# Fitting a nanobody to the strands of an ApaG domain

A protein surface made largely of β-strands poses a mixed chemical problem. Aromatic and aliphatic side chains sit beside polar groups, so a binder has to cover the former without burying the latter unpaired. The surface here belongs to the ApaG domain of a Verrucomicrobiae bacterium, and the binder is a 117-residue nanobody. Every structure and every effect on binding below comes from a predictive model's assessment, and none is measured.

Target sequence: MPSLQTPPNLPYPFVYFITVRNHSDRPITLRGRKWIVSEENGETQVVEGTGITGLTPKLEPGEHFSYNSYHTVATNAEVTGSYLVEDDLGGLYFTPIPRFRLSVPEW

Starting nanobody: EVQLVESGGGLVQTGGSLRLSCTASGSLSSFGNMGWYRQVPGTQYELVAGIFSFGFTTYEDSVKGRFTISRDNAKNTLYLQMNSLKPEDTGMYYCAGEDRKTSDYSWGQGTQVTVSS

In silico complex, binder last:
């Protein structure tokens, strides 16, 4: 991880290289995402919208889509999220991402 | 809306180099992150290299050590220096940026890179 300088009032950045892979036996389309970042200071950040990177990638079985993203936080935080997925019959499902933590440096 | 226009693609032999440019119609500082994506025929778009407004860069494993992403805010231009090119690097290359205020993405129309054996 590169060394990142933050001014005294700026949040700590966390960067992600994200790969979403279709492990099912049917085509799917990624239609949206929702991320919930719950900071220990009680603040909650919600990032949601249609599409992924402005696209609605269609993934055949075994295909993947990769993109980068980031969050900035002031404290330790817990991240949850989901993708809105459309199957080839038009059904819409939320597919949760495993919960994980962000740990900021102690100074 | 900030528009992105790619250039610098072309035909090159294996082992050769190309430098892709992506010029923005507005300030690059409007983007919280930017990246170069490629689409190899018959496959999905994949992020090749990314750069964040705070300077951090990321690369797909297959291009590490060969490709370098950089930006020049004075010229409103994002670059991808591609060295030691291989036939599997052939594809249409796009630049894209995520607006830091809205999280909307802007995409260019792409520039073709073809690496011959």
């Amino acid at each position: 991880m590169p060394s990142l300088q933050t001014p005294p009032n700026l949040p700590y950045p966390f960067v992600y290289f994200i790969t979403v892979r279709n492990h099912s036996d049917r085509p799917i389309t990624l239609r949206g995402r929702k991320w919930i970042v719950s900071e220990e200071n009680g603040e909650t950040q919600v990032v949601e919208g249609t599409g992924i990177t402005g696209l609605t990638p269609k993934l055949e079985p075994g295909e993947h889509f990769s993109y980068n993203s980031y969050h900035t936080v002031a404290t330790n935080a817990e991240v949850t999220g989901s993708y809105l997925v459309e199957d080839d019959l038009g059904g819409l499902y939320f597919t949760p991402i495993p919960r994980f933590r962000l740990s900021v440096p102690e100074w | 809306e900030v528009q992105l226009v790619e250039s610098g693609g072309g035909l090159v032999q294996t082992g050769g180099s190309l430098r892709l440019s992506c010029t923005a119609s507005g300030s690059l500082s409007s983007f919280g992150n930017m990246g170069w994506y490629r689409q190899v025929p018959g496959t999905q778009y994949e992020l090749v290299a990314g750069i964040f407004s705070f300077g951090f860069t990321t690369y797909e494993d297959s291009v590490k050590g060969r490709f370098t992403i950089s930006r020049d805010n004075a010229k409103n231009t994002l670059y991808l220096q591609m060295n030691s090119l291989k036939p599997e690097d052939t594809g249409m290359y796009y630049c894209a940026g995520e607006d830091r205020k809205t999280s909307d993405y802007s995409w260019g129309q792409g520039t073709q890179v073809t690496v011959s054996s």

Numbering runs sequentially along each chain and follows no antibody scheme.

At the start, the binder's CDR2 residues Phe52, Phe54 and Phe56 gather around the target's Val15, and the first two also reach its Tyr70. Framework residues Tyr37, Gln44, Tyr45, Leu47 and Trp107, along with Tyr105 of CDR3, cover target strand residues Phe17 and Phe65 to Asn68 and the loop from Thr53 to Leu59. Each step makes substitutions in the running best and is compared with it.

## Step 1: Thr57Ala and Arg100Phe

As far as binding the target goes, this pair is predicted to be neutral. The binder's Thr57, in CDR2, has no lasting contact, and Arg100, in CDR3, only grazes the target's Tyr70. The variant cannot be placed reliably, so its contacts offer no explanation. The starting design remains the running best.

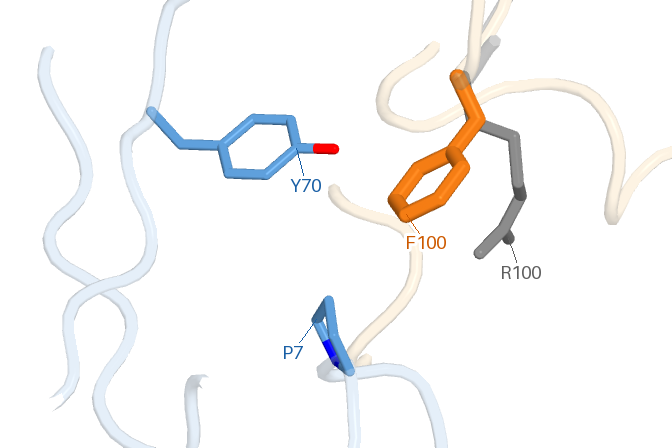
Arg100Phe near target Pro7 and Tyr70, with the old side chain in gray, the new one in orange and target residues in blue. In every panel, a dashed line is a polar contact in that particular model; the text counts only contacts that most of the models share.

## Step 2: Asn33Asp

By the model's reckoning, the Asn33Asp variant is a weaker binder than the running best. This CDR1 position lightly touches the target's Asn68 and Tyr70. Aspartate trades a hydrogen-bond donor for a negative charge, which may be costly to shield from water, although the variant's pose is too uncertain to tell. Asn33 stays.

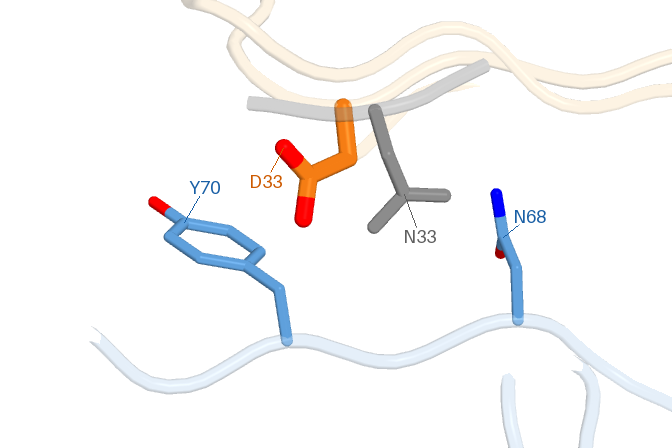
Asn33Asp beside target Asn68 and Tyr70.

## Step 3: Gly32Tyr and Asn33Phe

Think of these two substitutions as a predicted downgrade to binding. Both original CDR1 residues skim the target's Tyr70. Two new rings could crowd that edge, and replacing glycine could restrict the loop, but no dependable pose emerges and neither change can be singled out. Both are dropped.

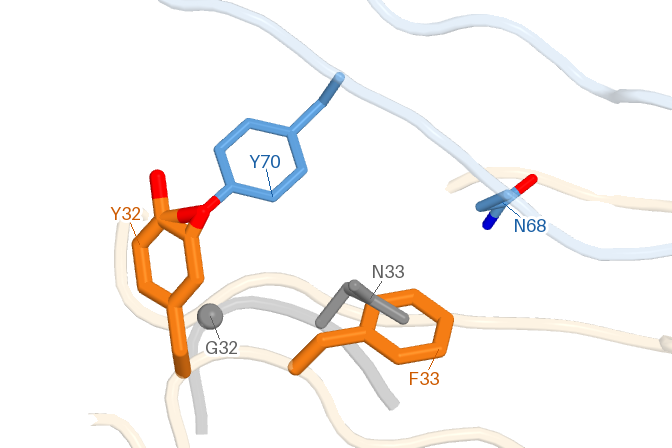
Gly32Tyr and Asn33Phe with target Asn68 and Tyr70.

## Step 4: Tyr105Leu

For binding the target, Tyr105Leu is computed to be detrimental. The CDR3 tyrosine rests against the target's loop residue Thr53. Leucine is still hydrophobic but lacks the flat ring and hydroxyl, so it may fit that loop less well. Its own contacts are unresolved, and tyrosine is retained.

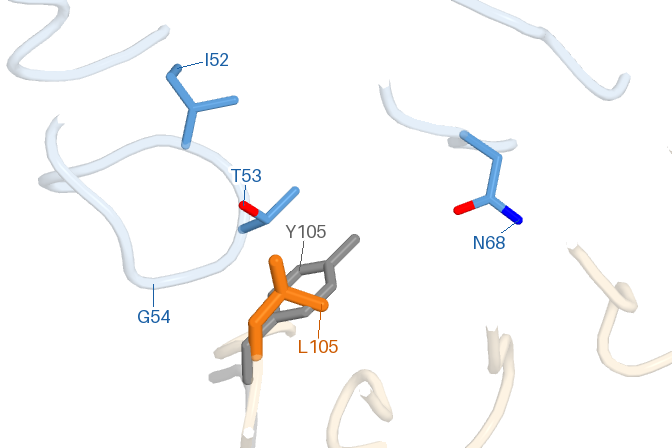
Tyr105Leu laid onto the earlier design's pose, near target Ile52, Thr53, Gly54 and Asn68.

## Step 5: Glu98Leu

The model expects the Glu98Leu variant to bind more weakly than the running best. Glu98, in CDR3, only brushes the target's Tyr70, and the variant has no trustworthy placement. These contacts do not explain the loss. Glutamate stays.

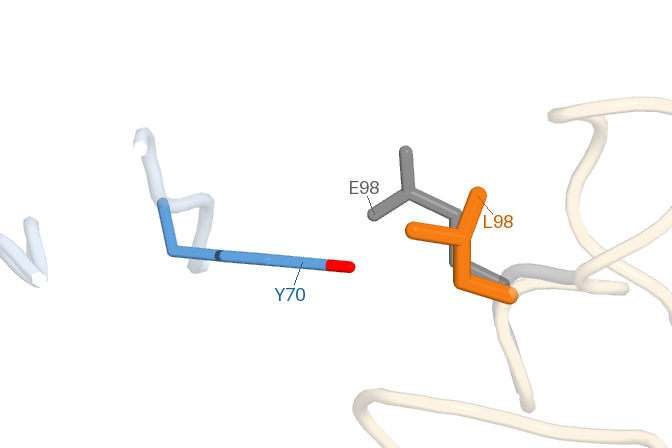
Glu98Leu superimposed on the earlier design's pose, beside target Tyr70.

## Step 6: Ser103Arg

Think of Ser103Arg as a predicted upgrade to binding. Serine at this CDR3 position scarcely reaches the target's Arg33. Arginine lies against target Val47 and Tyr70 and hydrogen-bonds to the Tyr70 backbone, while its own backbone bonds to Arg33. A long nonpolar stem with a donor at the tip seems to suit this mixed patch.

Elsewhere, binder Asn33 and Thr58 gain hydrogen bonds to the backbone and the residue itself, respectively, at target Asn68, and binder Gln44 leaves target Pro57. This variant becomes the running best.

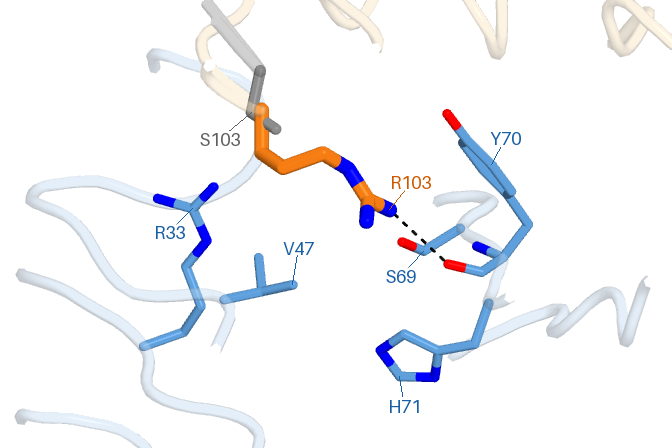
Ser103Arg among target Arg33, Val47, Ser69, Tyr70 and His71.

## Step 7: Gly50Asn and Arg100Lys

Where binding is concerned, this pair is predicted to be beneficial. Gly50, in CDR2, hardly meets the target's Asn68, whereas asparagine settles against it. Lys100 grazes target Tyr70 just as arginine does. Filling the space at position 50 is a plausible reason, but the pair is not separated.

Binder Thr58 gains contact with target Phe17 as binder Leu47 loses it, and binder Asn33 gives up its hold on target Asn68 and Tyr70. Both substitutions are carried forward.

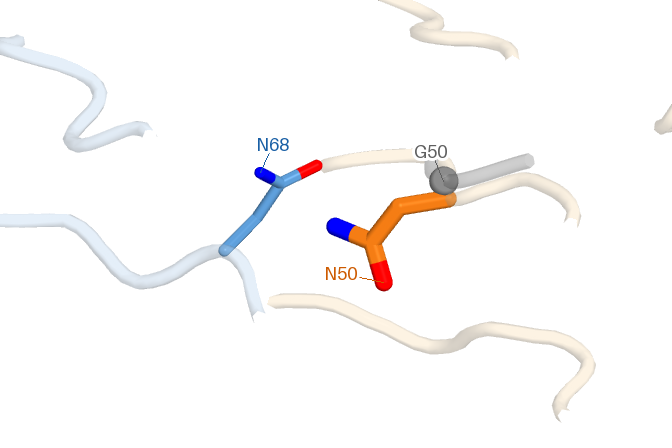
Gly50Asn next to target Asn68.

## Step 8: Gly32Asp and Tyr105Lys

By the model's reckoning, this variant is a much weaker binder than the running best. Binder Tyr105 now both rests on the target's Thr53 and hydrogen-bonds to the backbone of its Asn68, while Gly32 skims target Tyr70. The pair removes a ring and introduces two charges. With no reliable pose, the cost cannot be divided between them, and neither is kept.

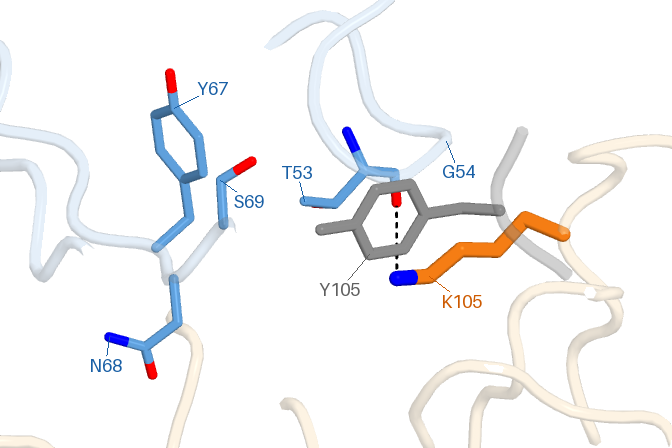
Tyr105Lys with target Thr53, Gly54, Tyr67, Asn68 and Ser69.

## Step 9: Arg103Ser

Think of Arg103Ser as a modelled downgrade to binding. Returning to serine removes the hydrogen bonds to the target's Arg33 and Tyr70 and leaves only faint contact with its Arg33 and Val47. This mirrors step 6 and suggests that arginine's reach still matters in the newer design. Arg103 stays.

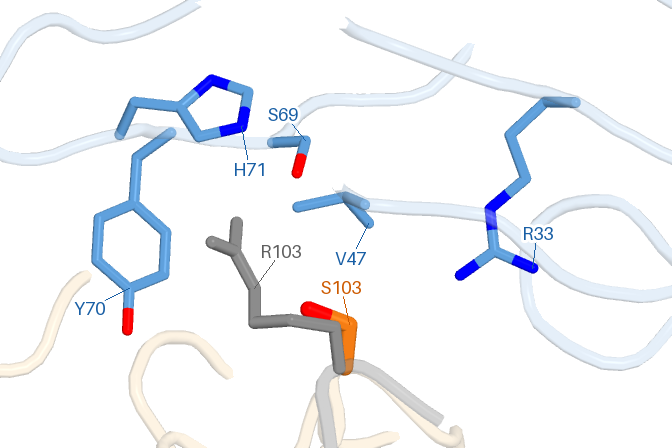
Arg103Ser among target Arg33, Val47, Ser69, Tyr70 and His71.

## Step 10: Leu28Ile and Phe52Tyr

As far as binding goes, these substitutions are predicted to be detrimental. Position 28, in CDR1, makes no stable contact with either side chain. Binder Phe52 lies against the target's Val15, Ser69 and Tyr70. Tyrosine keeps Val15 and Tyr70, loses Ser69 and adds a hydrogen bond to target Asn68.

Binder Asn33 regains target Tyr70, and binder Gln44 loses target Phe65. The added hydrogen bond does not make the variant better overall, and the pair is discarded.

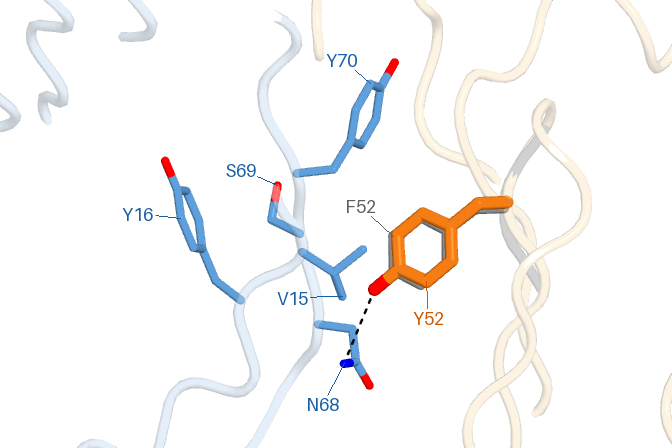
Phe52Tyr with target Val15, Tyr16, Asn68, Ser69 and Tyr70.

## Step 11: Phe52Leu and Arg103Tyr

The model rates this variant a far weaker binder than the running best. Both substitutions replace binder residues that lean on the target's Tyr70, removing a ring on one hand and a flexible, charged donor on the other. The pose is too uncertain to show which matters more. Neither is carried forward.

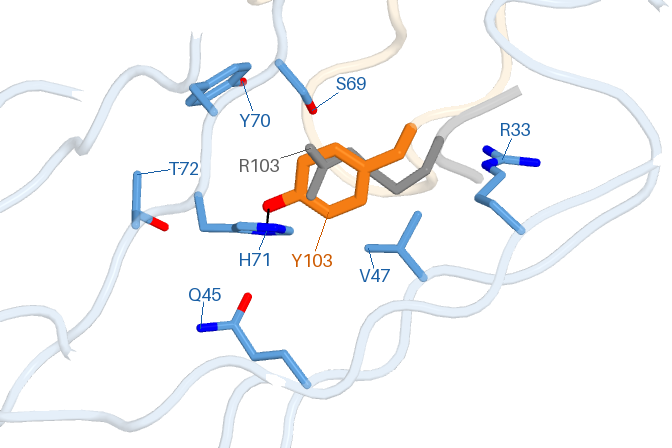
Arg103Tyr with target Arg33, Gln45, Val47, Ser69, Tyr70, His71 and Thr72.

## Step 12: Glu98Arg

Think of Glu98Arg as a large predicted downgrade to binding. In the running best, binder Glu98 hydrogen-bonds to the target's Ser69. Arginine reverses the charge and adds bulk, and the variant cannot be positioned with confidence. Since leucine also fares poorly, the carboxylate may help at the interface or in shaping CDR3. Glu98 stays.

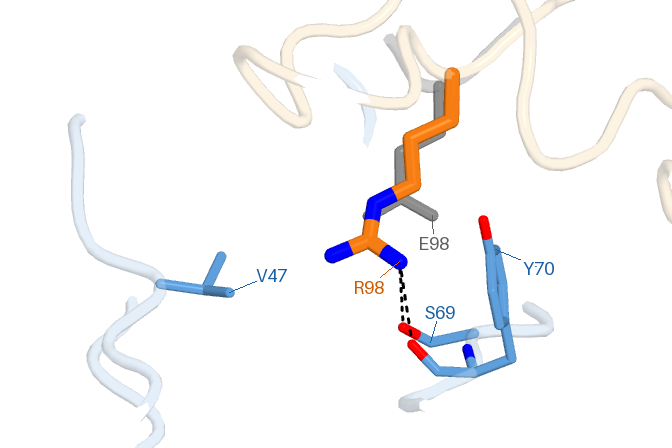
Glu98Arg near target Val47, Ser69 and Tyr70.

## Step 13: Leu28Ile

For binding the target, Leu28Ile alone is computed to be neutral. Neither isomer makes a persistent contact, and leucine is retained. This points to Phe52Tyr as the likely source of the loss in step 10, perhaps because its hydroxyl disturbs the ring's fit.

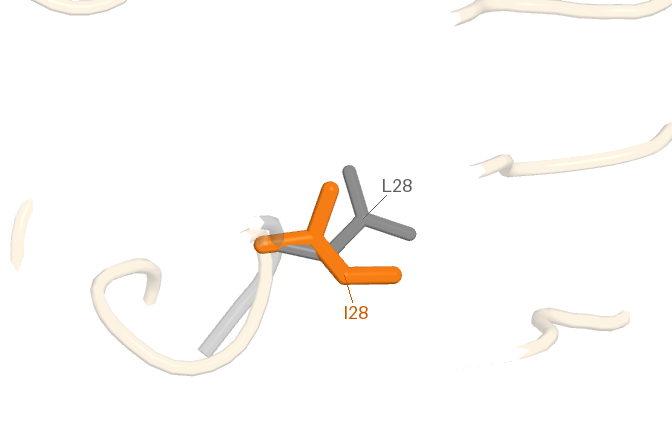
Leu28Ile, with no target residue close enough to be drawn.

## Step 14: Asn50Gln and Arg103Glu

By the model's reckoning, this variant binds far more weakly than the running best. Glutamine lengthens the binder side chain that sits against the target's Asn68. Glutamate cannot donate a hydrogen bond to the target's Tyr70 backbone as Arg103 does. Either could hurt, but no dependable pose distinguishes them, and both are dropped.

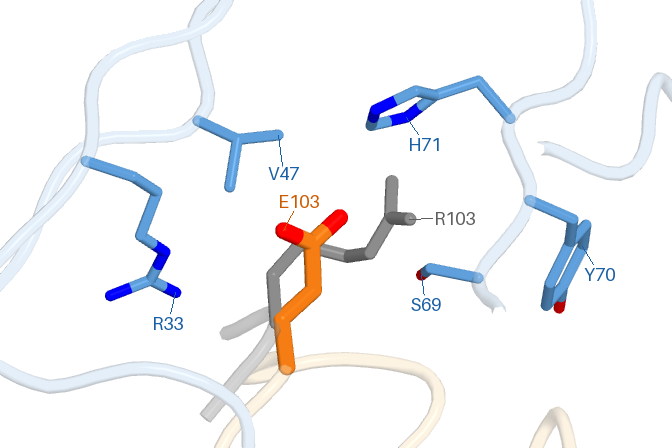
Arg103Glu among target Arg33, Val47, Ser69, Tyr70 and His71.

## Step 15: Asn33Gln

Think of Asn33Gln as an expected upgrade to binding. Asparagine only brushes the target's Asn68 and Tyr70, whereas glutamine rests against Tyr70. One more methylene appears to supply reach while keeping the neutral amide that aspartate and phenylalanine lack.

Binder Asn50 now hydrogen-bonds to target Asn68 instead of simply lying against it. Binder Gln44 trades target Phe65 for a hydrogen bond to Glu63, and binder Tyr105 extends to target Gly54. Binder Glu98 loses its bond to target Ser69, so that bond alone is unlikely to explain the preference for glutamate. This variant becomes the running best.

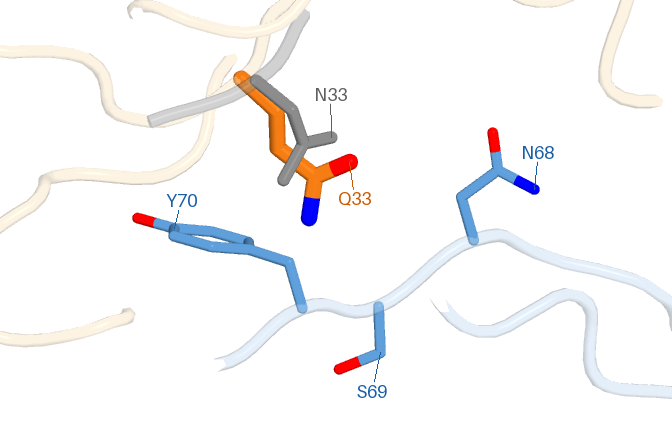
Asn33Gln beside target Asn68, Ser69 and Tyr70.

## Step 16: Phe54Leu

As far as binding goes, Phe54Leu is predicted to be strongly detrimental. The CDR2 phenylalanine spans the target's Pro13, Val15 and Tyr70, while leucine keeps only Pro13, probably because it is too small to bridge the patch.

Binder Gln44 and Asn50 regain nonbonded contact with target Phe65 and Asn68. However, the binder loses its hydrogen bonds to target Glu63 and Arg33 and its contact with Gly54. Phe54 stays.

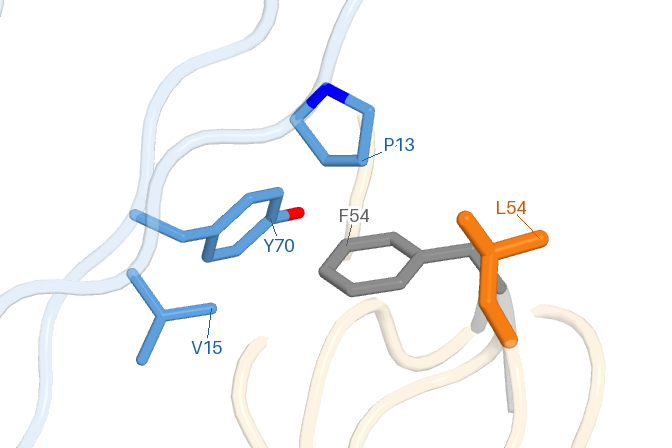
Phe54Leu with target Pro13, Val15 and Tyr70.

## Step 17: Phe54Tyr

The model reckons the Phe54Tyr variant a much weaker binder than the running best. Tyrosine also keeps only the target's Pro13, losing Val15 and Tyr70. Binder Gln44 loses its bond to target Glu63, and binder Thr58 leaves target Phe17. A ring alone is apparently insufficient, and the hydroxyl may be too bulky or too polar here. Phenylalanine is retained.

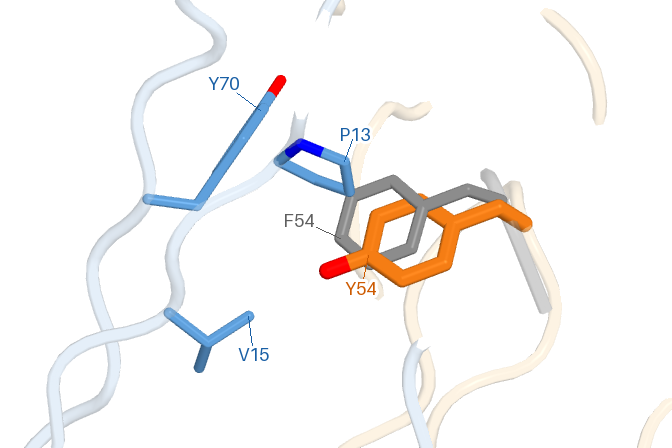
Phe54Tyr with target Pro13, Val15 and Tyr70.

## Step 18: Arg103Gly

Think of Arg103Gly as a major downgrade to predicted binding. Glycine loses the target's Val47 and Tyr70 and merely grazes its Arg33. Even the bond made through the binder's backbone disappears, suggesting that the side chain helps hold the loop in place. A new contact between binder Phe54 and target Leu4 does not compensate, and Arg103 stays.

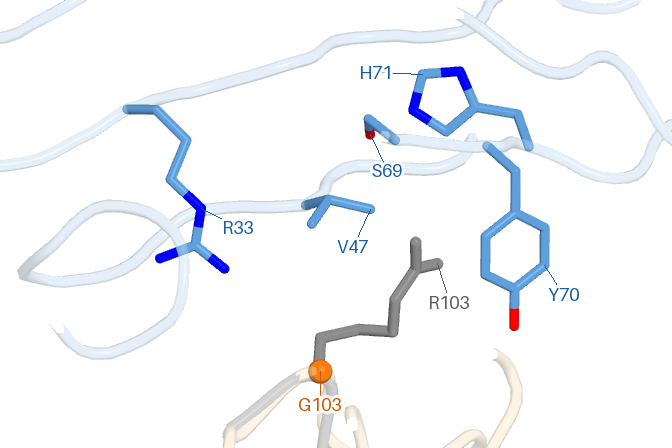
Arg103Gly among target Arg33, Val47, Ser69, Tyr70 and His71.

## Step 19: Arg103Tyr

For binding the target, Arg103Tyr is computed to be highly detrimental. Tyrosine still lies against the target's Val47 but loses the contact with Tyr70 and the hydrogen bonds. Bulk evidently does not replace arginine's flexible reach and donor tip. This substitution could therefore account for much of the loss in step 11, leaving the effect of Phe52Leu unknown. The running best is unchanged.

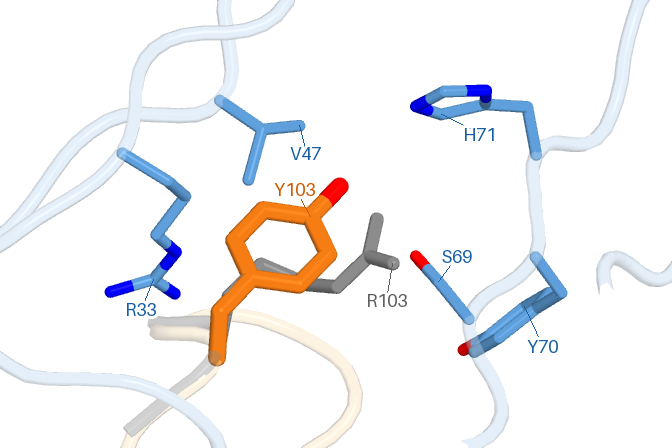
Arg103Tyr among target Arg33, Val47, Ser69, Tyr70 and His71.

## The resulting design

The best design overall comes from step 15 and carries Asn33Gln, Gly50Asn, Arg100Lys and Ser103Arg. It is predicted to bind far better than the starting nanobody, with moderate confidence in the modelled interface.

Final nanobody: EVQLVESGGGLVQTGGSLRLSCTASGSLSSFGQMGWYRQVPGTQYELVANIFSFGFTTYEDSVKGRFTISRDNAKNTLYLQMNSLKPEDTGMYYCAGEDKKTRDYSWGQGTQVTVSS

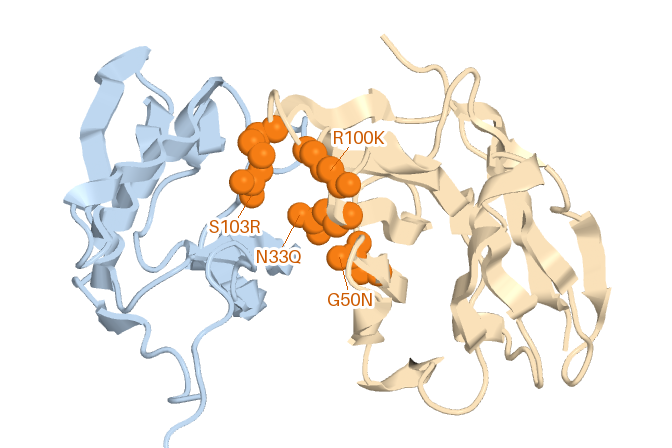
The whole final complex, with the target in pale blue, the binder in pale orange and side chains that differ from the start as orange spheres.

## What this target wants from a binder

The predictions favor surrounding the target's Tyr70 with binder Gln33, Phe52, Phe54 and Arg103. Positions 52 and 54 do best with plain phenyl rings, which also cover target Val15, as does binder Phe56. Position 103 favors arginine, long enough to lie across target Val47 and Tyr70 and able to hydrogen-bond to the backbone there. Position 33 favors a neutral amide with glutamine's length.

The target's Asn68 takes polar partners, binder Asn50 and Thr58, although Asn50 is only ever introduced together with Lys100. The target loop from Thr53 to Leu59 is held by binder Tyr105, which is preferred over leucine, and by framework Gln44, Tyr45 and Trp107. Those framework residues, like Leu47 against target Tyr67 and Asn68, are never varied.

The predictions disfavor leucine or tyrosine at binder position 54, probably tyrosine at 52, and serine, glycine or tyrosine at 103. They also argue against aspartate at 33 and against leucine or arginine in place of Glu98. Across this site, they favor side chains that match both the reach and the polarity of their patch over those that simply add bulk or hydrophobicity.